Scientist: How does an antibody grip a surface where positively charged arginines sit among aromatic rings and exposed backbone? That is the problem at this site on an MGMT family protein.

The target is: MTAGGNKKNGSGKDFYERVFEVVARIPEGKVTTYGAIARHLGTGGSARLVGWALNSTLSEEKAGTNEGQTMLPCHRVVNRNGELTGKAWFGGDVMEDLLRSEGVRFDPDGSVDMSRHYWEP

The starting antibody Fv is: VH: EVQLVESGGGLVQPGGSLRLSCAASGFTSDDDLMNWVRQAPGKGLEWVGQILDADDSYTTHYAESVKGRFTISRDDSKNSLYLQMNSLKTEDTAVYYCARQEWGGPIPRLYWGQGTTVTVSS VL: DIVMTQTPLSLSVTPGQPASISCKSSQSVELLPGYIELNWVLQKPGQSPQRLIYEASKRDSGVPDRFSGSGSGTDFTLKISRVEAEDVGVYYCMQGAQGNTFGQGTKLEIK

Co-folded model of the target and the binder:
């Protein structure tokens, strides 16, 4: 319970919170890209910084740290070519399996069919 | 596996120009951060500049010592990185390395080429 | 520009003994809260550079666990718990928060 802290009155969200809010909105069966999130935020952040922010939350989940964090659909974020560059964080084929369970289709080279599944924030 | 091969080094007079290339193979994506790093004879490593990927509009950054004289570009269709060096000075004499950082996994990988030698001498 | 200062610039170590290298930045190298762009790079004789440590304390792929990095703010340390002959070379700290800058390098030799 937060008894009216002034930090919540405002305008000031840090980069992490802004990234997480976008990721939370990605619909099931859709994907977006690190670059699309970065462009949406307009903060001059690179796709690399968005990737780092998502990887830090995946690292905290593996360490069992759930302090104030929700389970984010980080598996729905791919690179601009639809490649699963973040798959190592999930282990094995988990990222691909999660996407397939949501109806996401893949091209023969193992990338997401972006023409069907891309979602612009 | 992954390889980076620099080429285009050689002997050039002060005030001259030279274009270096770095050809990449074995990479699975093109969303890497690419850099040029140099090492003058008997000296330490010095960063020259970087170029980001298409998602960041291929933005470039340069060390102050080369700004205005050097231009970095990349061609993702050829998996290649370039360094155009103009108005060369004797202090630009060095081995030039390309370096490429993949990201998106728990351990972002960093690859280095073998280097190409540039000698600026009268 | 952020200036990176290493100490010592030269280190001679008996095999099996520990080694420690300090790196100090002229200002913070933190890109985001919790994201420290401080790297340690080794250049072995006659070879291209290779990264050992990223984000101040994380070992790169294939780097033996006798290498460890630590530090925060502007003060960083690379430690080698037991130096081996293959560790000979020049060690650089490098920041990636504002452009990039290398320290002067620390030459590690075996005595």
């Amino acid at each position: 319970m937060t008894a009216g802290g002034n930090k919540k009155n405002g305008s000031g969200k840090d980069f992490y919170e802004r990234v997480f809010e976008v990721v939370a909105r990605i619909p099931e069966g859709k994907v977006t890209t690190y670059g699309a999130i970065a462009r949406h935020l307009g903060t001059g952040g690179s796709a690399r910084l968005v990737g780092w922010a998502l990887n830090s939350t995946l690292s905290e989940e593996k360490a069992g740290t759930n302090e104030g964090q929700t389970m984010l659909p980080c598996h729905r974020v791919v690179n601009r070519n639809g490649e699963l560059t973040g798959k190592a964080w999930f282990g094995g084929d988990v990222m691909e399996d999660l996407l397939r369970s949501e109806g996401v289709r893949f091209d023969p080279d193992g990338s997401v069919d972006m023409s069907r599944h891309y979602w612009e924030p | 596996e992954v390889q980076l091969v620099e080429s285009g080094g050689g002997l050039v007079q002060p005030g001259g120009s030279l274009r270096l290339s770095c050809a990449a193979s074995g990479f699975t994506s093109d969303d890497d951060l690419m850099n040029w790093v140099r090492q003058a004879p008997g000296k330490g490593l010095e960063w020259v500049g970087q170029i980001l990927d298409a998602d960041d509009s291929y933005t470039t950054h340069y060390a102050e010592s080369v700004k205005g004289r050097f231009t970095i570009s990349r061609d993702d269709s050829k998996n290649s990185l370039y360094l155009q060096m103009n108005s060369l000075k004797t202090e630009d004499t060095a081995v030039y390395y390309c370096a490429r950082q993949e990201w998106g996994g728990p351990i972002p990988r960093l690859y280095w080429g073998q280097g190409t030698t540039v000698t600026v001498s009268s | 520009d952020i200036v990176m200062t290493q100490t010592p610039l030269s280190l001679s170590v008996t095999p099996g003994q520990p080694a420690s290298i300090s790196c100090k930045s002229s200002q913070s190298v933190e890109l985001l809260p919790g994201y420290i762009e401080l790297n340690w790079v080794l250049q072995k004789p006659g070879q291209s550079p290779q990264r050992l440590i990223y984000e101040a304390s994380k070992r790169d792929s294939g780097v033996p666990d006798r290498f460890s990095g630590s530090g925060s703010g502007t003060d960083f340390t690379l430690k080698i718990s037991r130096v081996e002959a293959e560790d000979v070379g020049v060690y650089y700290c490098m920041q990636g928060a504002q452009g990039n800058t290398f320290g002067q390098g620390t030459k590690l030799e075996i005595k």

Colleague: The structures and effects here are all model predictions, untested by experiment. Binder residues are marked heavy or light, and numbered sequentially along each chain rather than by an antibody scheme. Each step alters the template, the best design so far.

Scientist: What do light L32I and Y35W do in CDR-L1?

Colleague: Predicted affinity decreases. Light Ile32 keeps target Phe15 and Tyr16 and adds Leu49. But light Trp35 retains only target Trp52, losing the tyrosine's contact with Leu49 and hydrogen bond to Arg48. That looks the likelier cost, though neither change is isolated.

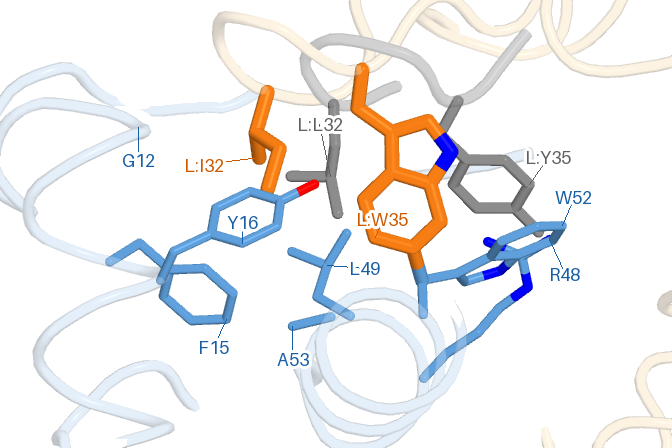
Light L32I and Y35W near target Phe15, Arg48 and Trp52, with old side chains gray, new ones orange and target residues blue. Dashes in these pictures mark polar contacts in a single prediction; only those that persist from model to model count as bonds in the text.

Scientist: And heavy G104L with light P33I?

Colleague: Predicted affinity decreases sharply, and no reliable pose emerges. Heavy Gly104 lies by target Gly86 and Trp89, where leucine may not fit. Light Pro33 rests against target Tyr16, and its ring may shape the loop.

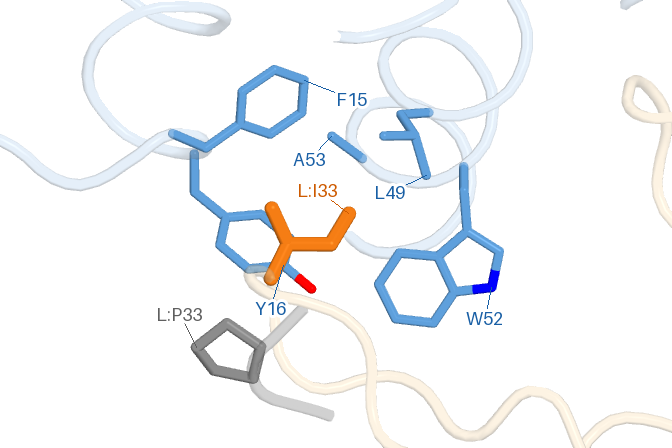
Light P33I overlaid on the template's pose, near target Tyr16 and Trp52.

Scientist: What about heavy Y58V and P106D with light E55Y?

Colleague: The decrease in predicted affinity is large, and the binding geometry is uncertain. In the template, heavy Pro106 lies against target Ala88 and Trp89, a nonpolar patch probably unsuited to aspartate. Light Glu55 hydrogen-bonds to target Trp52, while heavy Tyr58 only grazes target Arg80.

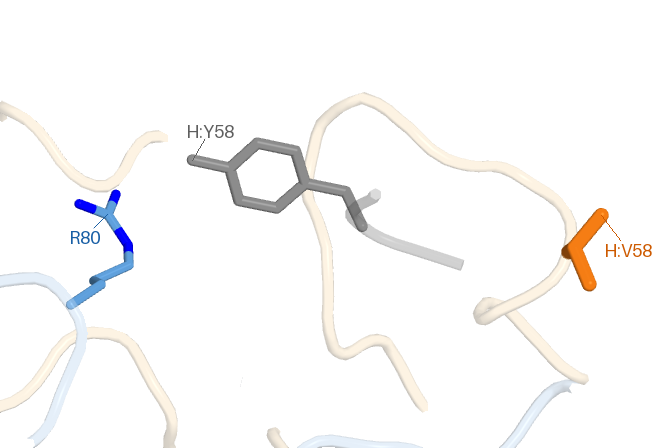
Heavy Y58V overlaid on the template's pose, beside target Arg80.

Scientist: Suppose we pair heavy W103H with light Y35F?

Colleague: Predicted affinity decreases. Heavy Trp103 in CDR-H3 spans target Tyr34, Ala47, Arg48 and Gly51, whereas the smaller histidine keeps only Arg48. Light Phe35 lacks the hydroxyl that bonds to that arginine, and the pose shifts.

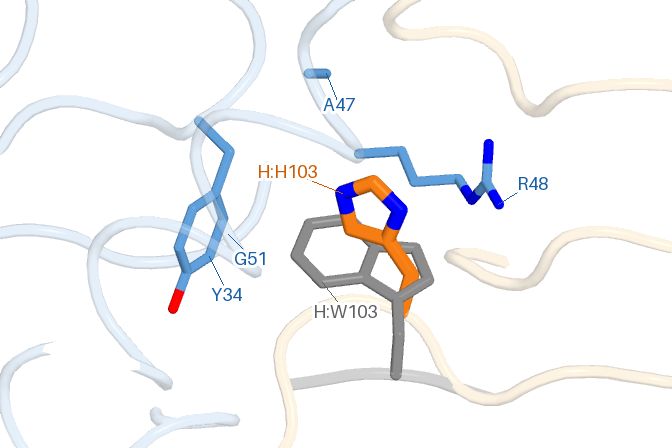
Heavy W103H among target Tyr34, Ala47, Arg48 and Gly51.

Scientist: What does heavy G105T do?

Colleague: It increases predicted affinity, giving a new template. Threonine only brushes target Trp89, and the backbone hydrogen bond to that residue passes from heavy Gly105 to Gly104. A branched side chain may help by restricting a flexible loop.

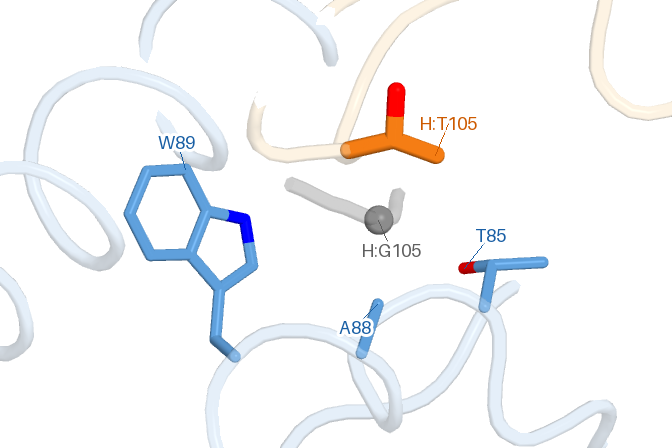
Heavy G105T near target Thr85, Ala88 and Trp89.

Scientist: And heavy D55R, in CDR-H2?

Colleague: Predicted affinity decreases steeply. The aspartate nestles against target Arg80 and hydrogen-bonds to its backbone. Arginine loses both interactions and merely skims target Gly35, plausibly because it is longer and repelled by Arg80.

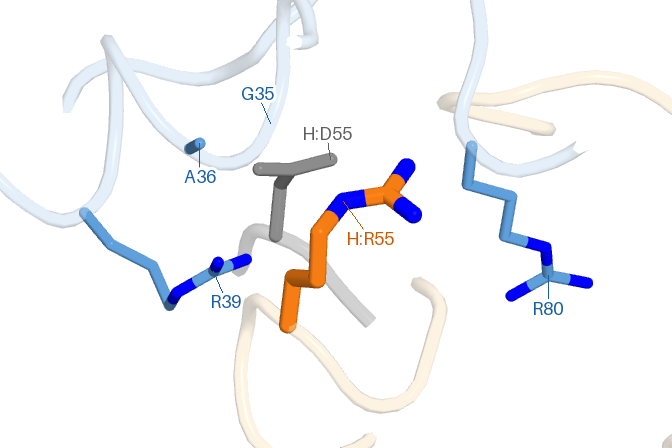
Heavy D55R near target Gly35, Arg39 and Arg80, with the old binder overlaid on the new pose.

Scientist: How does light A97Y fare in CDR-L3?

Colleague: It decreases predicted affinity. The pose shifts, but neither residue touches the target consistently, so the contacts don't explain the loss.

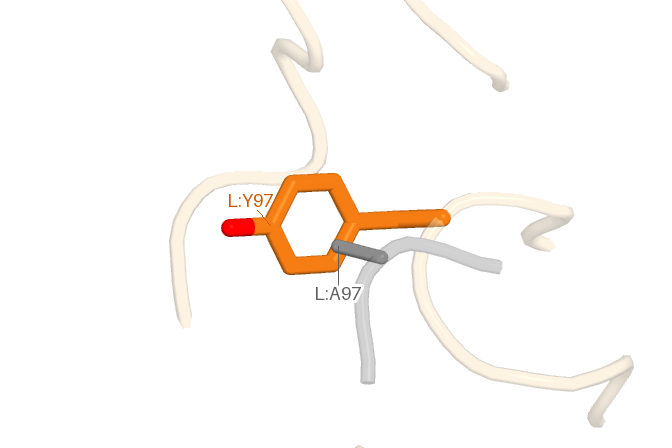
Light A97Y, with no target residue close enough to draw.

Scientist: What of heavy D56K with light P33I and G34Y?

Colleague: Predicted affinity decreases greatly, with no dependable pose. Heavy Asp56 hydrogen-bonds to the backbone of target Ala47, an acceptor role lysine's side chain cannot fill. Replacing light Pro33 and Gly34 could also reshape the loop facing target Tyr16 and Trp52.

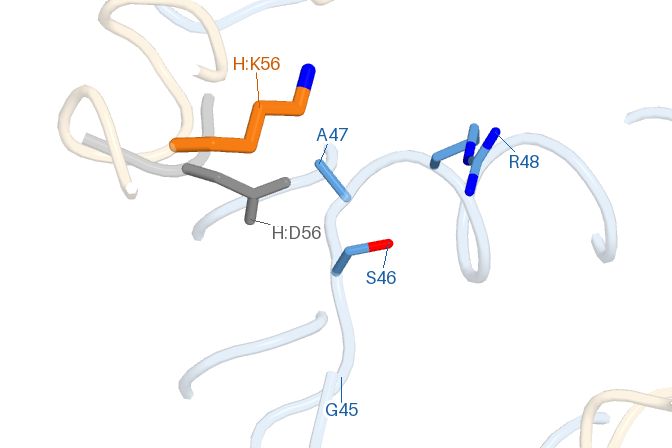
Heavy D56K overlaid on the template's pose, near target Ser46, Ala47 and Arg48.

Scientist: What happens with heavy T105I?

Colleague: Predicted affinity holds about level, so threonine stays. Isoleucine, similarly branched, just grazes target Thr85 and Trp89. Light Tyr35 loses its hydrogen bond to target Arg48, suggesting that bond is not always essential.

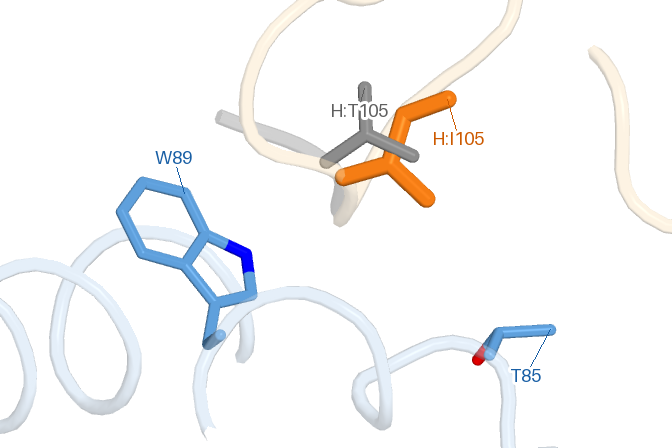
Heavy T105I beside target Thr85 and Trp89.

Scientist: And heavy W103D, G104S and P106V in one step?

Colleague: Together they decrease predicted affinity. Heavy Val106 preserves the packing against target Ala88 and Trp89, but heavy Asp103 and Ser104 scarcely reach target Arg48. Gone are the tryptophan's broad contact and the glycine's backbone bonds to target Asn55 and Trp89.

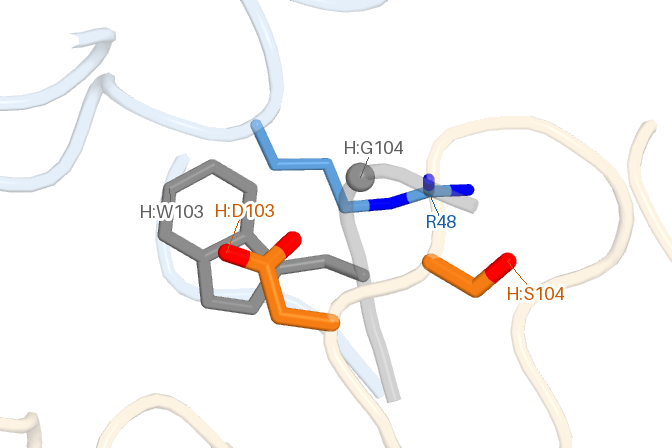
Heavy W103D and G104S near target Arg48, with the old binder overlaid on the new pose.

Scientist: How about heavy L33Y and S57D with light L31V?

Colleague: Predicted affinity increases, and all three enter the template. Heavy Asp57 forms a salt bridge with target Arg80, where serine has no lasting contact. Heavy Tyr33 and light Val31 keep their predecessors' target partners, Arg48 and Leu49, while heavy Asp55 and Asp56 gain bonds to target backbone. The charge pair is a plausible contributor, but the credit can't be divided.

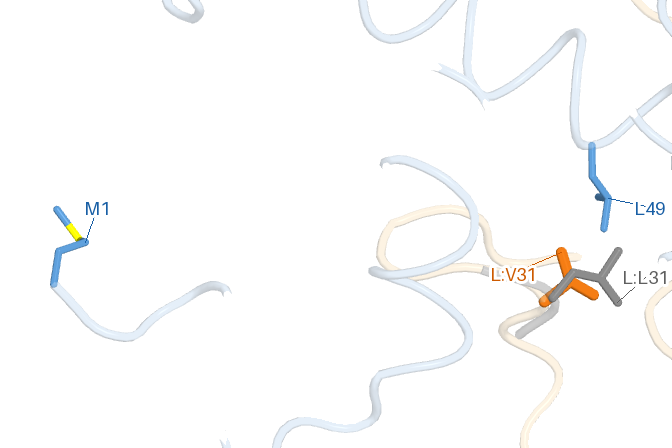
Light L31V near target Met1 and Leu49.

Scientist: What follows from heavy D55S with light Y35F?

Colleague: A decrease in predicted affinity. Heavy Ser55 loses the aspartate's bonds to the backbone of target Gly35 and Arg80. Light Phe35 still lies against target Leu49 and Trp52 but cannot hydrogen-bond to Arg48. Either loss could matter.

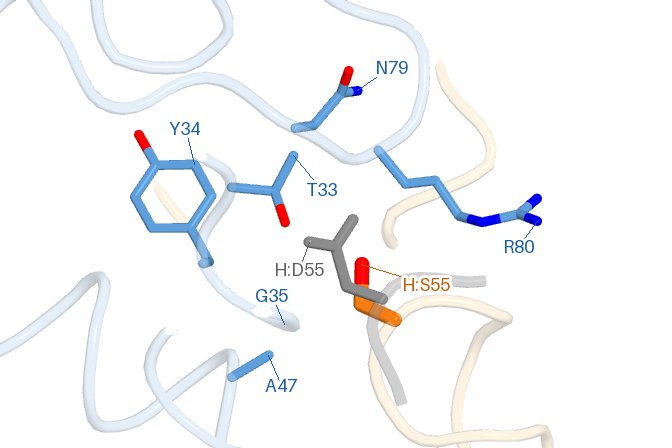
Heavy D55S near target Gly35, Asn79 and Arg80.

Scientist: And heavy D31N with T105V?

Colleague: This pair increases predicted affinity and is carried forward. Heavy Asn31 keeps the hydrogen bonds to target Asn79 and Thr85, heavy Val105 stays as peripheral as threonine, and light Glu55 loses its bond to target Trp52. The contacts show no clear cause, though shedding negative charge might help, since neighbouring heavy Asp30 now sits near target Glu83.

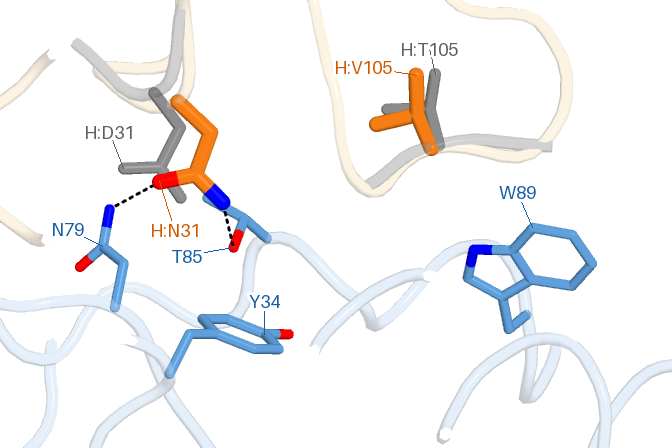
Heavy D31N and T105V near target Asn79, Thr85 and Trp89.

Scientist: What does heavy D30S do there?

Colleague: Predicted affinity is essentially unchanged, and the template stands. Serine removes the like charge near target Glu83, which now bonds to heavy Ser29, but gives up a hydrogen bond to target Asn81. These effects may cancel.

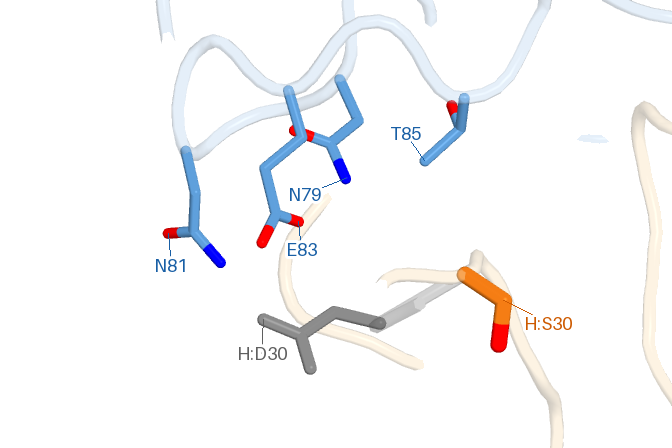
Heavy D30S near target Asn81, Glu83 and Thr85.

Scientist: What about heavy L52V, D57E and G104R?

Colleague: Predicted affinity decreases. Heavy Arg104 hydrogen-bonds to target Tyr34 and Asn55 but drops glycine's bond to Trp89. Heavy Val52 loses leucine's contact with target Gly45, and heavy Glu57 loses the salt bridge to target Arg80, so reach may matter as well as charge.

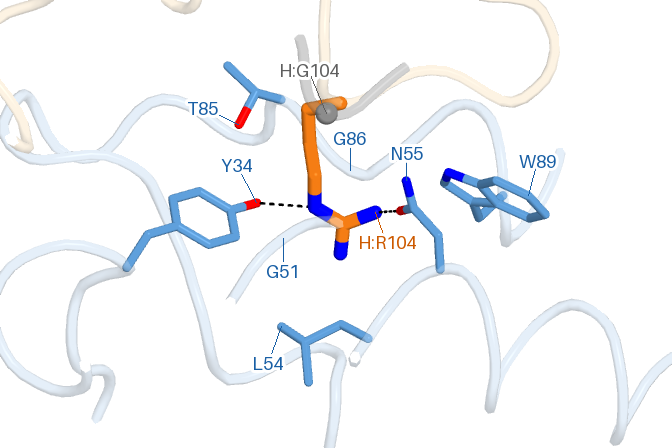
Heavy G104R among target Tyr34, Asn55, Thr85 and Trp89.

Scientist: And heavy D30N?

Colleague: Predicted affinity hardly moves, so aspartate remains. Asparagine hydrogen-bonds to target Glu83 instead of Asn81, apparently an even trade.

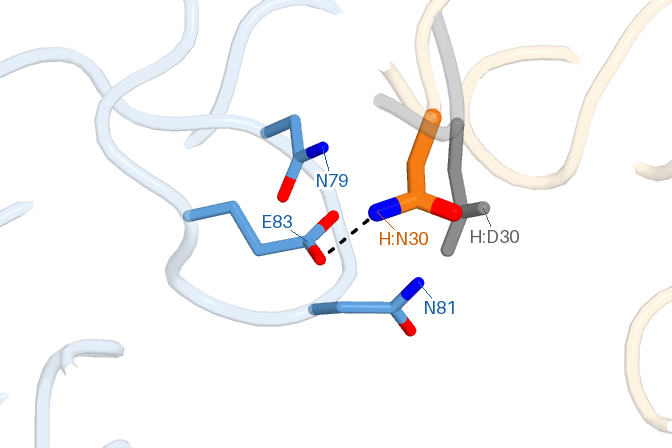
Heavy D30N near target Asn79, Asn81 and Glu83.

Scientist: How does heavy N31R fare?

Colleague: It brings a large decrease in predicted affinity. Arginine still bonds to target Thr85 and reaches Tyr34, but loses Asn79. Heavy Asp55 also loses its bonds to target Gly35 and Arg39, suggesting that the long, positive side chain disturbs the adjacent loop's fit.

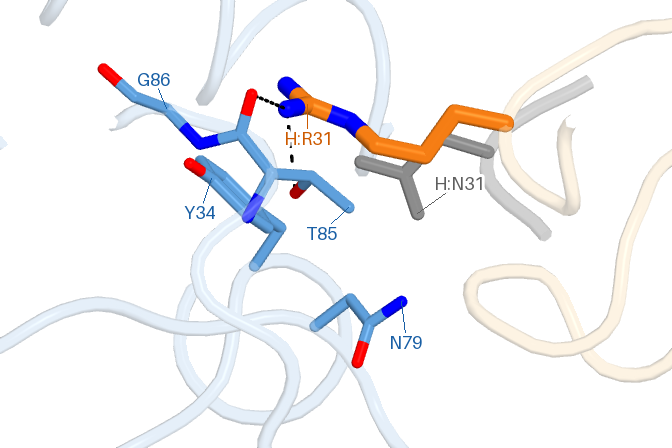
Heavy N31R near target Tyr34, Asn79 and Thr85.

Scientist: Which design comes out best overall?

Colleague: The one carrying heavy D31N, L33Y, S57D and G105V with light L31V. Its predicted affinity is far above the start's, and its interface is modelled with confidence.

Its sequence is: VH: EVQLVESGGGLVQPGGSLRLSCAASGFTSDNDYMNWVRQAPGKGLEWVGQILDADDDYTTHYAESVKGRFTISRDDSKNSLYLQMNSLKTEDTAVYYCARQEWGVPIPRLYWGQGTTVTVSS VL: DIVMTQTPLSLSVTPGQPASISCKSSQSVEVLPGYIELNWVLQKPGQSPQRLIYEASKRDSGVPDRFSGSGSGTDFTLKISRVEAEDVGVYYCMQGAQGNTFGQGTKLEIK

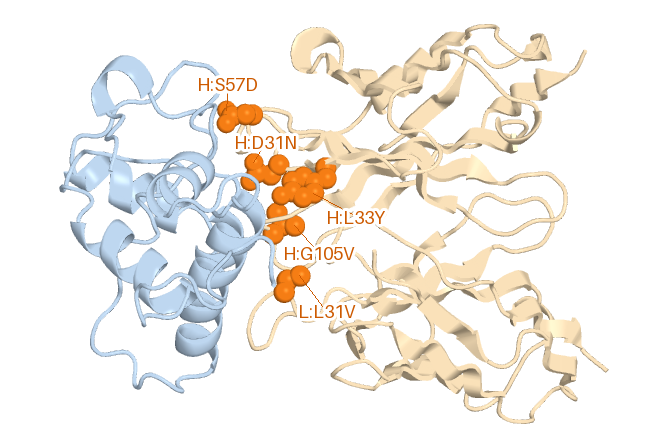
The final complex, with the target pale blue, the binder pale orange and side chains that differ from the start as orange spheres.

Scientist: So what does this target want from a binder?

Colleague: The predictions favor short acidic side chains at heavy 55 to 57, bonding to target backbone and pairing with target Arg80. They favor a compact hydrogen-bonding residue at heavy 31 and a beta-branched one at heavy 105, while heavy 30 accepts several small polar residues.

On evidence from combined changes only, they also favor heavy Trp103 across target Tyr34 and Arg48, heavy Gly104 and Pro106 beside target Trp89, light Pro33 against target Tyr16, and light Tyr35 over target Leu49 and Trp52. They argue against arginine at heavy 31 or 55 and tyrosine at light 97, and less directly against lysine at heavy 56 or added bulk at heavy 104.